Changes to a minibinder designed against phosphoenolpyruvate synthase regulatory protein

The target was a bacterial phosphoenolpyruvate synthase regulatory protein, possibly only one domain of it. The site was a largely helical surface, with contributions from a short strand and nearby loops, and the binder was an 84-residue, three-helix miniprotein. All structures were generated by a model, and all effects on binding were predicted from them rather than measured.

Target sequence: MHFALDNDDGARTRHYNAADIILVGVSRSGKTPTSLYLALQFGIRAANYPLTEDDLYDNQLPKALREHKDKLFGLLIDTDRLVKIRQERRAGSRYSSYQQCQQEQRAIQGIYITHGIPSLDVSEMSVEEIATRILQMTGLKRRIG

Starting binder sequence: PSEDEDDFEELLEEALDILRKVIKERREAARHNADDDDADDFLTEEGFDRLMESVESLFFDDDYSEEALERFKERFREVIREEQ

The two are predicted to dock like this:
């Protein structure tokens, strides 16, 4: 069975139900390569949720994640790195400003703390290091050898 | 070229590097174990299909096109074939 490629809420629900872990963080925070490494090396079914500005409202978990709290793992990156990433997409906007990026990272960290979501600052880490630390912190066990 | 196209190429190259590294690591583990039980499971048709299901799920989160996914699958298959 394969997952749907569109924004069908039913497909996302089945995807998260099947996942062993859901990586949460902003776009390009390393979620996808880490998920690939977990799947390829350890057989861990990883899913992603890209946090956006709209998700950071009032310290609530995004609706799609609320039934999966026990599967969440949060990624954090340096504000400077987030600014650089966003300037490559939309230079000179409030979206890419240092102040906006800093506020978003603080809000993201606040969500992780409020909801007991384990998290990791990945700014200086390789994909292999990130994946290994996730397994250590969550106790997830490899499914294939 | 759009910014989406550049992001895809970065993702693809990183994914292929991870795949090559994992293939190498799993084959070294199989040599140590002396049992040839499941070291290269993803080289089977069923194992490849499971791997591609995981890859497809990741494309939900980044809103990539179906064409990008098919290209991703082609490159993965080539790397796996080359590493056999």
């Amino acid at each position: 069975m394969h997952f749907a490629l569109d924004n069908d809420d039913g497909a996302r629900t089945r995807h998260y139900n099947a996942a062993d872990i859901i990586l949460v963080g902003v776009s390009r925070s390393g979620k996808t390569p880490t998920s690939l490494y977990l799947a390829l090396q350890f057989g861990i079914r990883a899913a992603n949720y890209p946090l956006t500005e709209d998700d950071l409202y009032d310290n609530q978990l995004p609706k799609a994640l609320r039934e999966h709290k026990d599967k969440l793992f949060g990624l954090l990156i340096d504000t400077d790195r987030l600014v650089k990433i966003r300037q490559e997409r939309r230079a000179g906007s409030r979206y890419s400003s240092y102040q906006q990026c800093q506020q978003e990272q603080r809000a993201i960290q606040g969500i992780y703390i409020t909801h007991g979501i384990p998290s990791l600052d990945v700014s200086e880490m390789s994909v292999e290091e990130i994946a290994t630390r996730i397994l250590q912190m969550t106790g997830l066990k490899r499914r294939i050898g | 070229p759009s910014e989406d196209e550049d992001d895809f190429e970065e993702l693809l190259e990183e994914a292929l590097d991870i795949l090559r590294k994992v293939i190498k690591e799993r084959r070294e583990a199989a040599r140590h174990n002396a049992d040839d039980d499941d070291a290269d499971d993803f080289l089977t048709e069923e194992g490849f299909d499971r791997l591609m299901e995981s890859v497809e799920s990741l494309f939900f989160d980044d809103d990539y096109s179906e064409e990008a996914l098919e290209r991703f699958k082609e490159r993965f298959r080539e790397v796996i074939r080359e590493e056999q």

In the starting design, the binder's first helix lay across target Thr32, Pro33, Tyr37 and Leu40, with salt bridges to target Arg28, Arg89 and Glu128. Its second helix met target Ser35, Leu36 and Leu40 and reached toward Arg12, His15 and Asn48. Each mutant was made from, and compared with, the best design so far.

(1) Glu66Gln was predicted to be harmless, scoring about level with the starting design. This position in the binder's third helix made no steady contact with the target as either residue, so the lost charge probably had no partner to affect. The change was not kept.

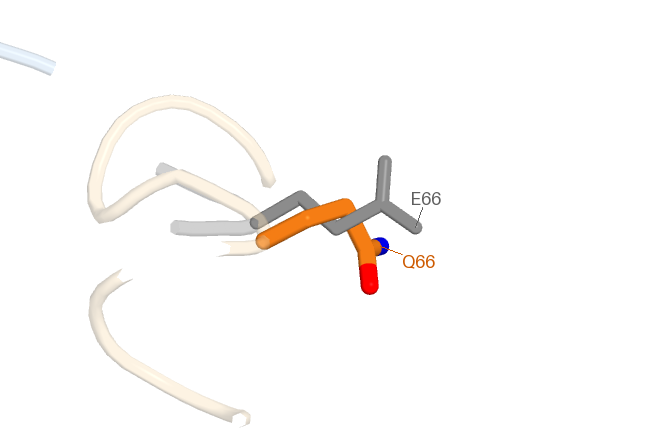
Glu66Gln, with the old side chain in gray and the new one in orange; target residues, blue in the other close-ups, are too distant to be drawn. Here and below, any dashes link polar atoms that lie close in one sampled model; the text follows the consensus of the predictions, so the two can differ.

(2) Ala15Leu scored above the starting design. The alanine, in the binder's first helix, had only grazed target Leu36, whereas the leucine packed against Thr32, Pro33 and Leu36. The longer nonpolar side chain probably filled space over this mostly hydrophobic patch, outweighing the loss of contacts elsewhere, including that of binder Leu58 with target Leu36. This mutant became the best design so far.

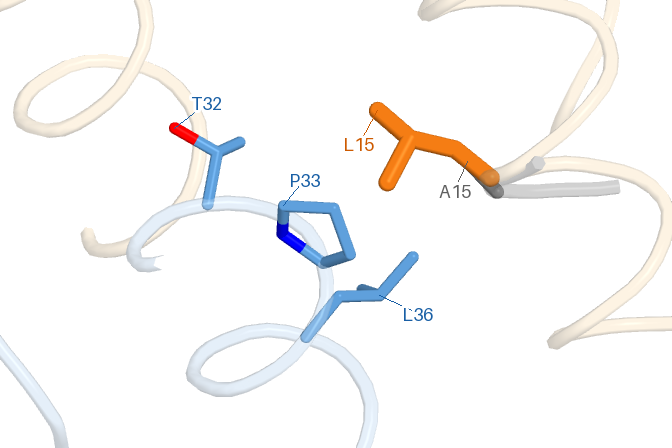
Ala15Leu with target Thr32, Pro33 and Leu36.

(3) Asp61Thr was predicted to be helpful. In the binder's second helix, the aspartate had formed a salt bridge with target Arg12 and rested against Asn48. The threonine gave up the salt bridge but packed against target His15, Tyr16, Ala47 and Asn48, hydrogen-bonded to the Asn48 backbone, and used its own backbone to bond to Arg12. Binder Phe60 also settled onto target Ala11 and His15. A small, neutral side chain bearing both a methyl and a hydroxyl apparently suited this partly polar niche better than a charge. The change was carried forward alongside Leu15.

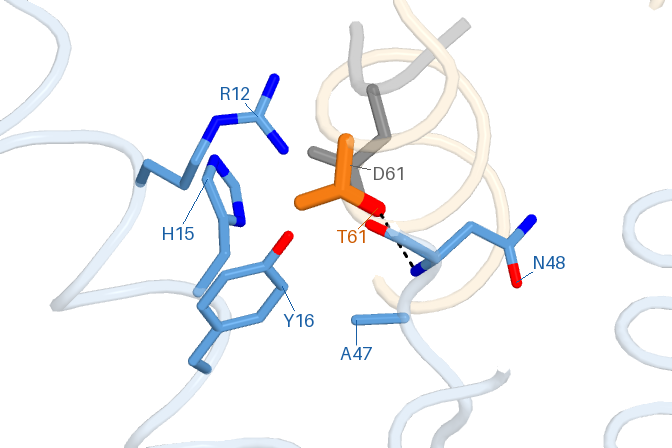
Asp61Thr with target Arg12, His15, Tyr16, Ala47 and Asn48.

(4) Ser65Asn scored below the best design so far. Neither residue, in the loop after the binder's second helix, touched the target steadily, so direct contacts did not explain the result. Nearby binder residues Phe60 and Asp63 both lost their interactions with target Arg12, which may indicate an altered loop shape. Ser65 was retained.

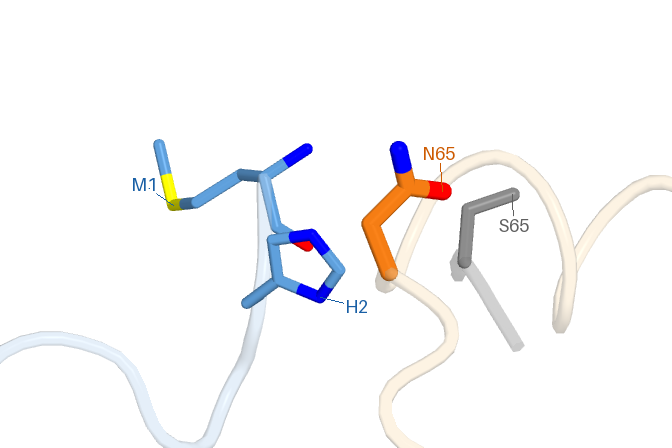
Ser65Asn with target Met1 and His2.

(5) Thr61Tyr made the design less likely to bind, by the model. The tyrosine packed only against target Arg12, losing the threonine's hydrogen bonds and its contacts with His15, Tyr16, Ala47 and Asn48. The neighboring binder residues Phe60 and Asp62 lost packing too. The ring was probably too large for the niche that threonine had occupied, and the change was discarded.

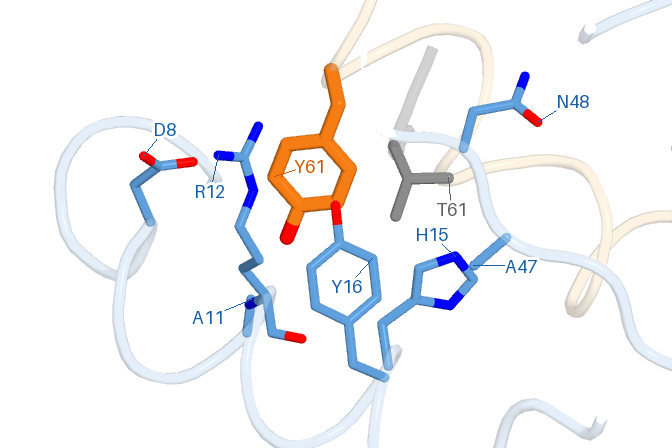
Thr61Tyr with target Arg12, His15, Tyr16, Ala47 and Asn48.

(6) Phe60Arg was predicted to be harmful. The phenylalanine, late in the binder's second helix, had lain against target Ala11, Arg12 and His15, while the arginine merely brushed the last two. A flexible, charged side chain was presumably a poor substitute for a flat nonpolar ring, particularly beside a target arginine. Phe60 stayed.

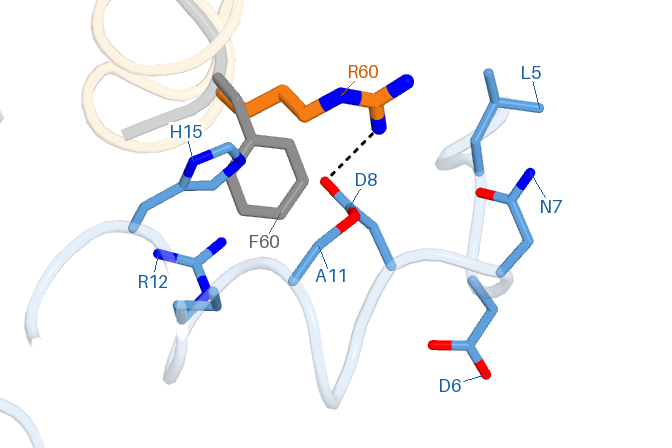
Phe60Arg with target Ala11, Arg12 and His15 among the surrounding residues.

(7) Glu53Asp scored below the best design so far. Neither acid, in the binder's second helix, made a steady target contact. Binder Thr61 lost its backbone hydrogen bond to target Arg12, and binder Phe72 left target Leu36, but the link to position 53 was unclear. The glutamate was kept.

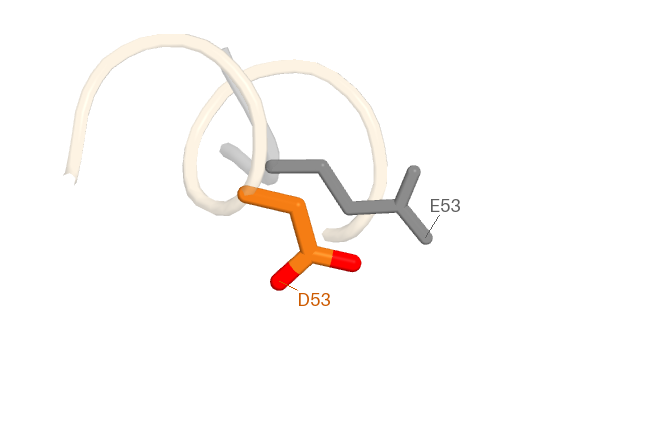
Glu53Asp, with no target residue near enough to be drawn.

(8) Phe60Gln fell far below the best design so far. The glutamine held none of the ring's contacts with target Ala11, Arg12 and His15, and the binder shifted on the target. Since a neutral replacement also fared badly, the trouble with arginine was unlikely to have been charge alone; the loss of nonpolar packing fitted both results. The mutant was dropped.

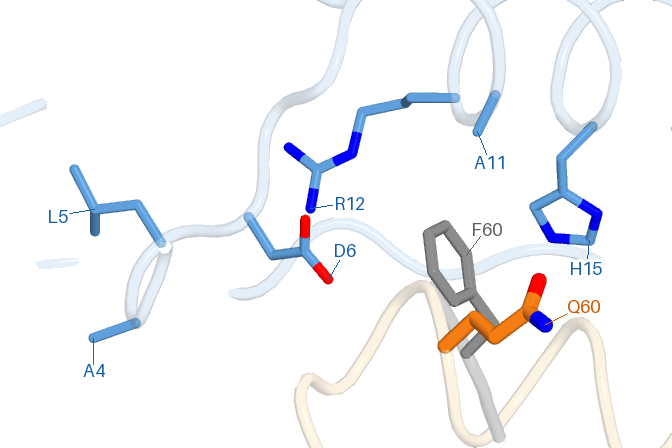
Phe60Gln with target Ala11, Arg12 and His15 among the surrounding residues.

(9) With Leu19Lys, the design was much less likely to bind, by the model. The leucine, in the binder's first helix, had packed against target Leu40. The mutant could not be placed on the target with any confidence, so its contacts were unknown. Burying a charge at a leucine-to-leucine contact would be costly, which offered a plausible cause. Leu19 was retained.

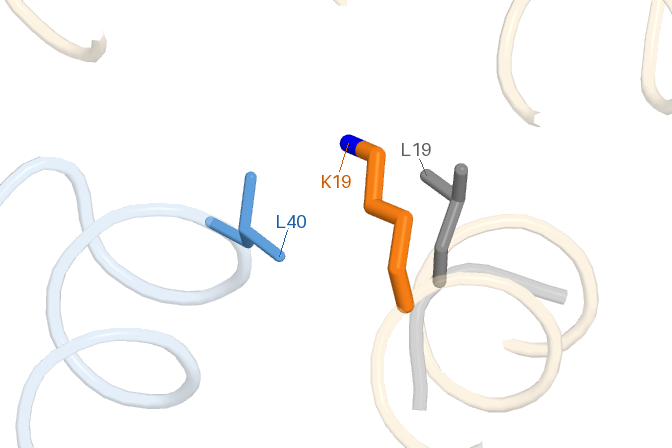
Leu19Lys with target Leu40.

(10) Leu19Trp was predicted to be very harmful. The tryptophan still packed against target Leu40, but the binder's second helix lost its hold in several places: Leu51 on target Ala39, Ser57 on His15 and Thr61 on Arg12. The bulky ring may have displaced that helix. Together with the lysine result, this suggested that position 19 needed the right size as well as nonpolar character, and the leucine again stayed.

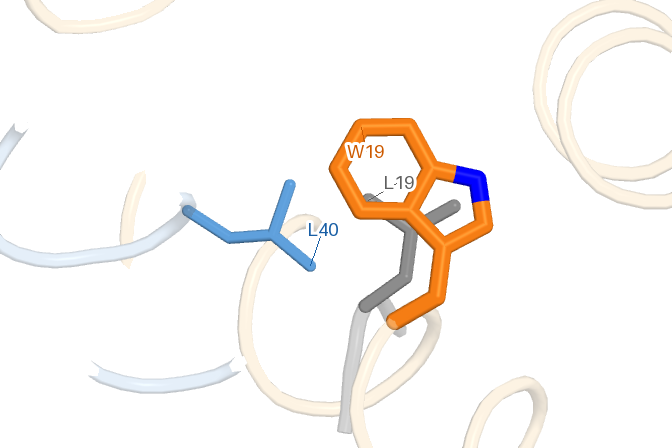
Leu19Trp with target Leu40.

(11) Asp63Leu scored below the best design so far. The aspartate, in the loop after the binder's second helix, had formed a salt bridge with target Arg12. The leucine instead packed against target Leu5 and made a backbone hydrogen bond to His2, while binder Thr61 lost its own bond to Arg12. The new contacts near the start of the target chain apparently did not make up for releasing the arginine. The change was not adopted.

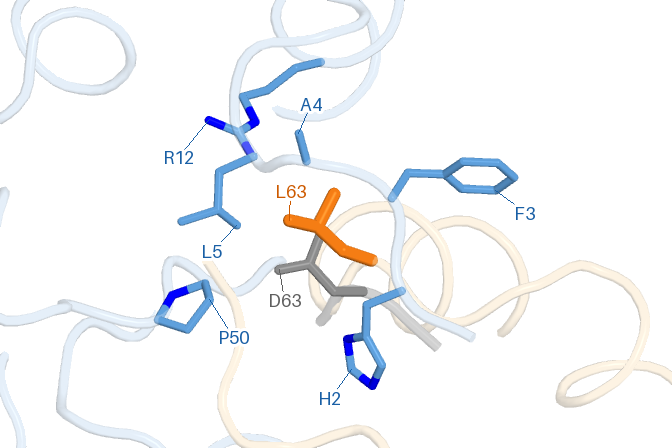
Asp63Leu with target His2, Leu5 and Arg12 among the surrounding residues.

(12) Phe60Leu lowered the likelihood of binding, by the model. The leucine made only glancing contact with target Arg12 and His15 and no longer packed on Ala11, and binder Thr61 came away from target His15 and Ala47. Hydrophobicity alone was therefore not enough. All three replacements pointed to the broad aromatic ring as the useful feature, perhaps also as a support for Thr61, and Phe60 was kept.

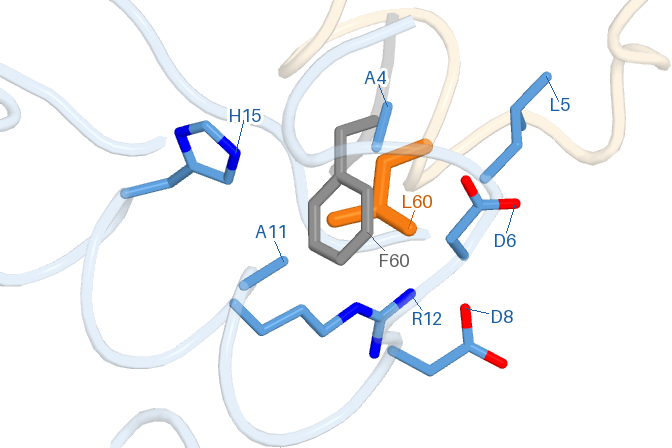
Phe60Leu with target Ala11, Arg12 and His15 among the surrounding residues.

(13) Leu58Ile scored above the best design so far. The leucine, in the binder's second helix, had packed against target Thr32, Ser35, Leu36 and Asn48, whereas the isoleucine packed only against Ser35. The contacts thus did not account for the gain, although branching closer to the backbone may have eased crowding. The change joined Leu15 and Thr61 in the new best design so far.

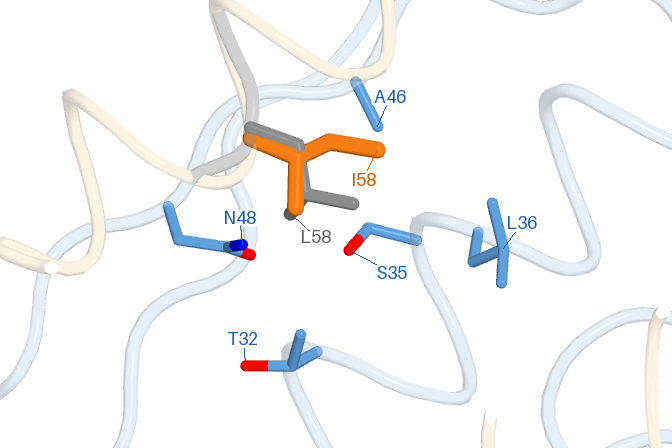
Leu58Ile with target Thr32, Ser35, Leu36, Ala46 and Asn48.

(14) Glu25Gln was predicted to be harmless but brought no gain. In the binder's first helix, the glutamate had skimmed target Gln41, and the glutamine came only lightly against Tyr37, Gln41 and Glu128. With such loose contact, the charge seemed to matter little. Glu25 remained.

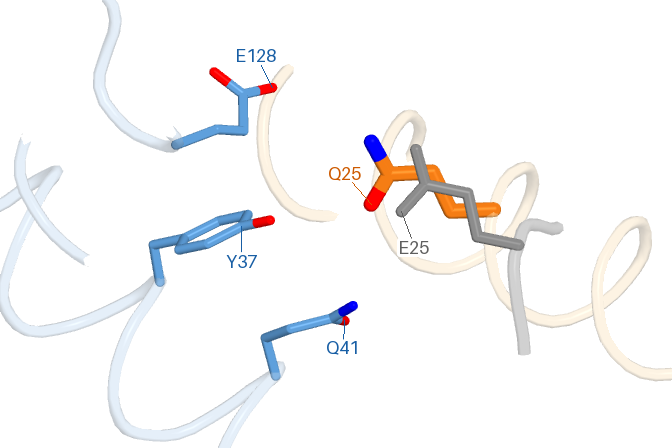
Glu25Gln with target Tyr37, Gln41 and Glu128.

(15) Leu15Pro was predicted to be harmful. The proline kept contact with target Leu36 but not with Thr32 or Pro33, and binder Leu11, one turn away, lost those same partners. Like the original alanine, proline was probably too short to cover the patch. It also lacks the backbone amide hydrogen that a helix relies on and may have distorted the first helix. Leu15 was retained.

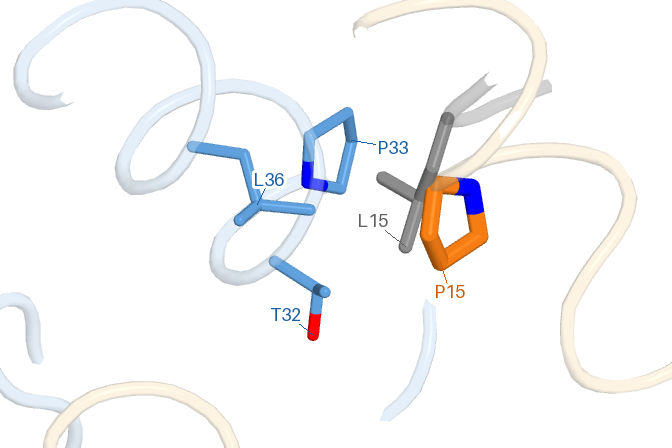
Leu15Pro with target Thr32, Pro33 and Leu36.

(16) Glu53Asp, now made in the design carrying Ile58, scored about the same as the best design so far. Here the glutamate formed a salt bridge with target Arg45, which the shorter aspartate scarcely reached, so that bridge appeared to contribute little. The same change had scored lower in mutant 7, with no bridge to lose, and the contacts did not explain the difference. It was not kept.

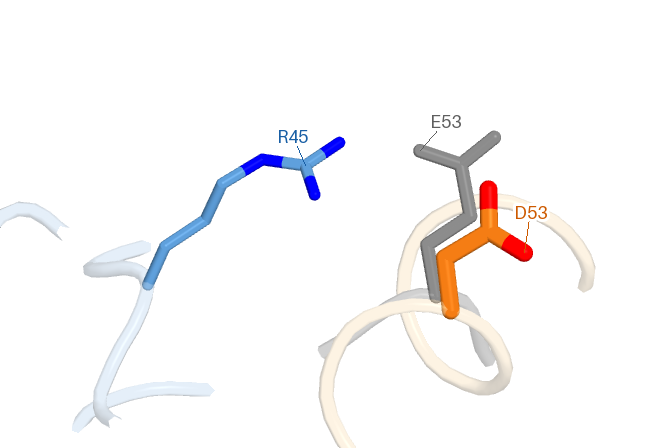
Glu53Asp with target Arg45.

(17) Ile18Val left the design about as likely to bind, by the model. The isoleucine, in the binder's first helix, had packed against target Pro33, Tyr37 and Val127. The valine kept Tyr37 and Val127 and exchanged Pro33 for Leu36, suggesting that either branched nonpolar residue could cover this surface. Ile18 stayed.

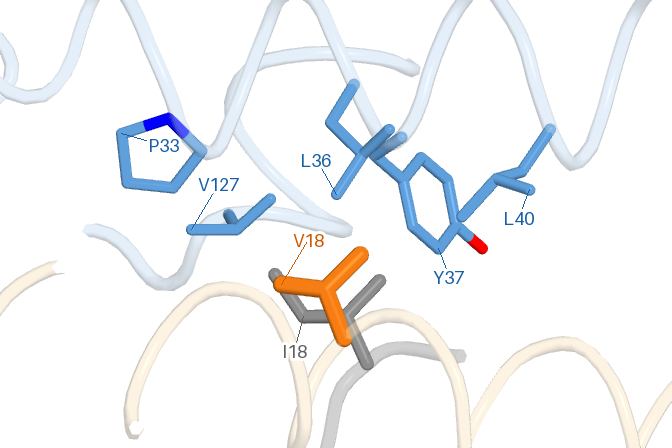
Ile18Val with target Pro33, Leu36, Tyr37, Leu40 and Val127.

The best design overall was mutant 13, Ala15Leu/Leu58Ile/Asp61Thr. It scored far above the starting design, and its interface was predicted with confidence.

Final binder sequence: PSEDEDDFEELLEELLDILRKVIKERREAARHNADDDDADDFLTEEGFDRLMESVESIFFTDDYSEEALERFKERFREVIREEQ

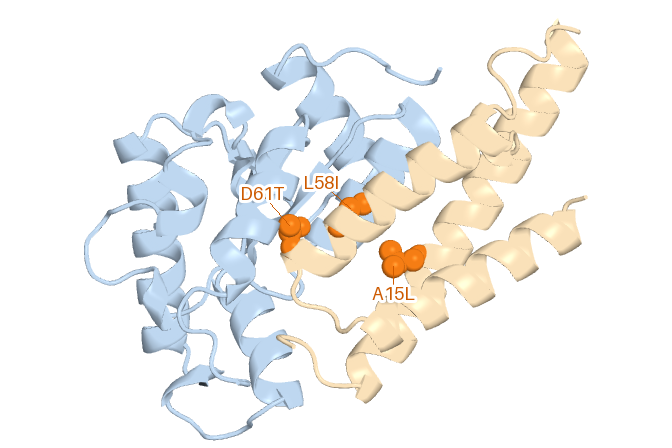
The final complex, with the target in pale blue, the binder in pale orange and the side chains that differ from the start as orange spheres.

The predictions favored a binder that covered two regions of this target. The first, the helix bearing target Thr32, Pro33, Leu36, Tyr37 and Leu40, called for medium-sized aliphatic side chains: leucine at binder positions 15 and 19, isoleucine or valine at 18, and isoleucine at 58. Binder Leu11, Val22, Leu51, Phe72 and Phe76 completed this packing but were not varied. The second, around target Ala11, Arg12, His15 and Asn48, favored an aromatic ring at binder position 60, a small hydrogen-bonding threonine at 61 and an aspartate at 63 to pair with Arg12.

The predictions disfavored charge or extra bulk at binder position 19, alanine or proline at 15, the nonaromatic replacements tried at 60, and a large ring at 61. Removing the charge at 25 or 66 made little difference, but lying outside the interface did not guarantee tolerance, as Ser65Asn showed. Overall, a well-fitting side chain appeared to matter more than the sheer number of its contacts.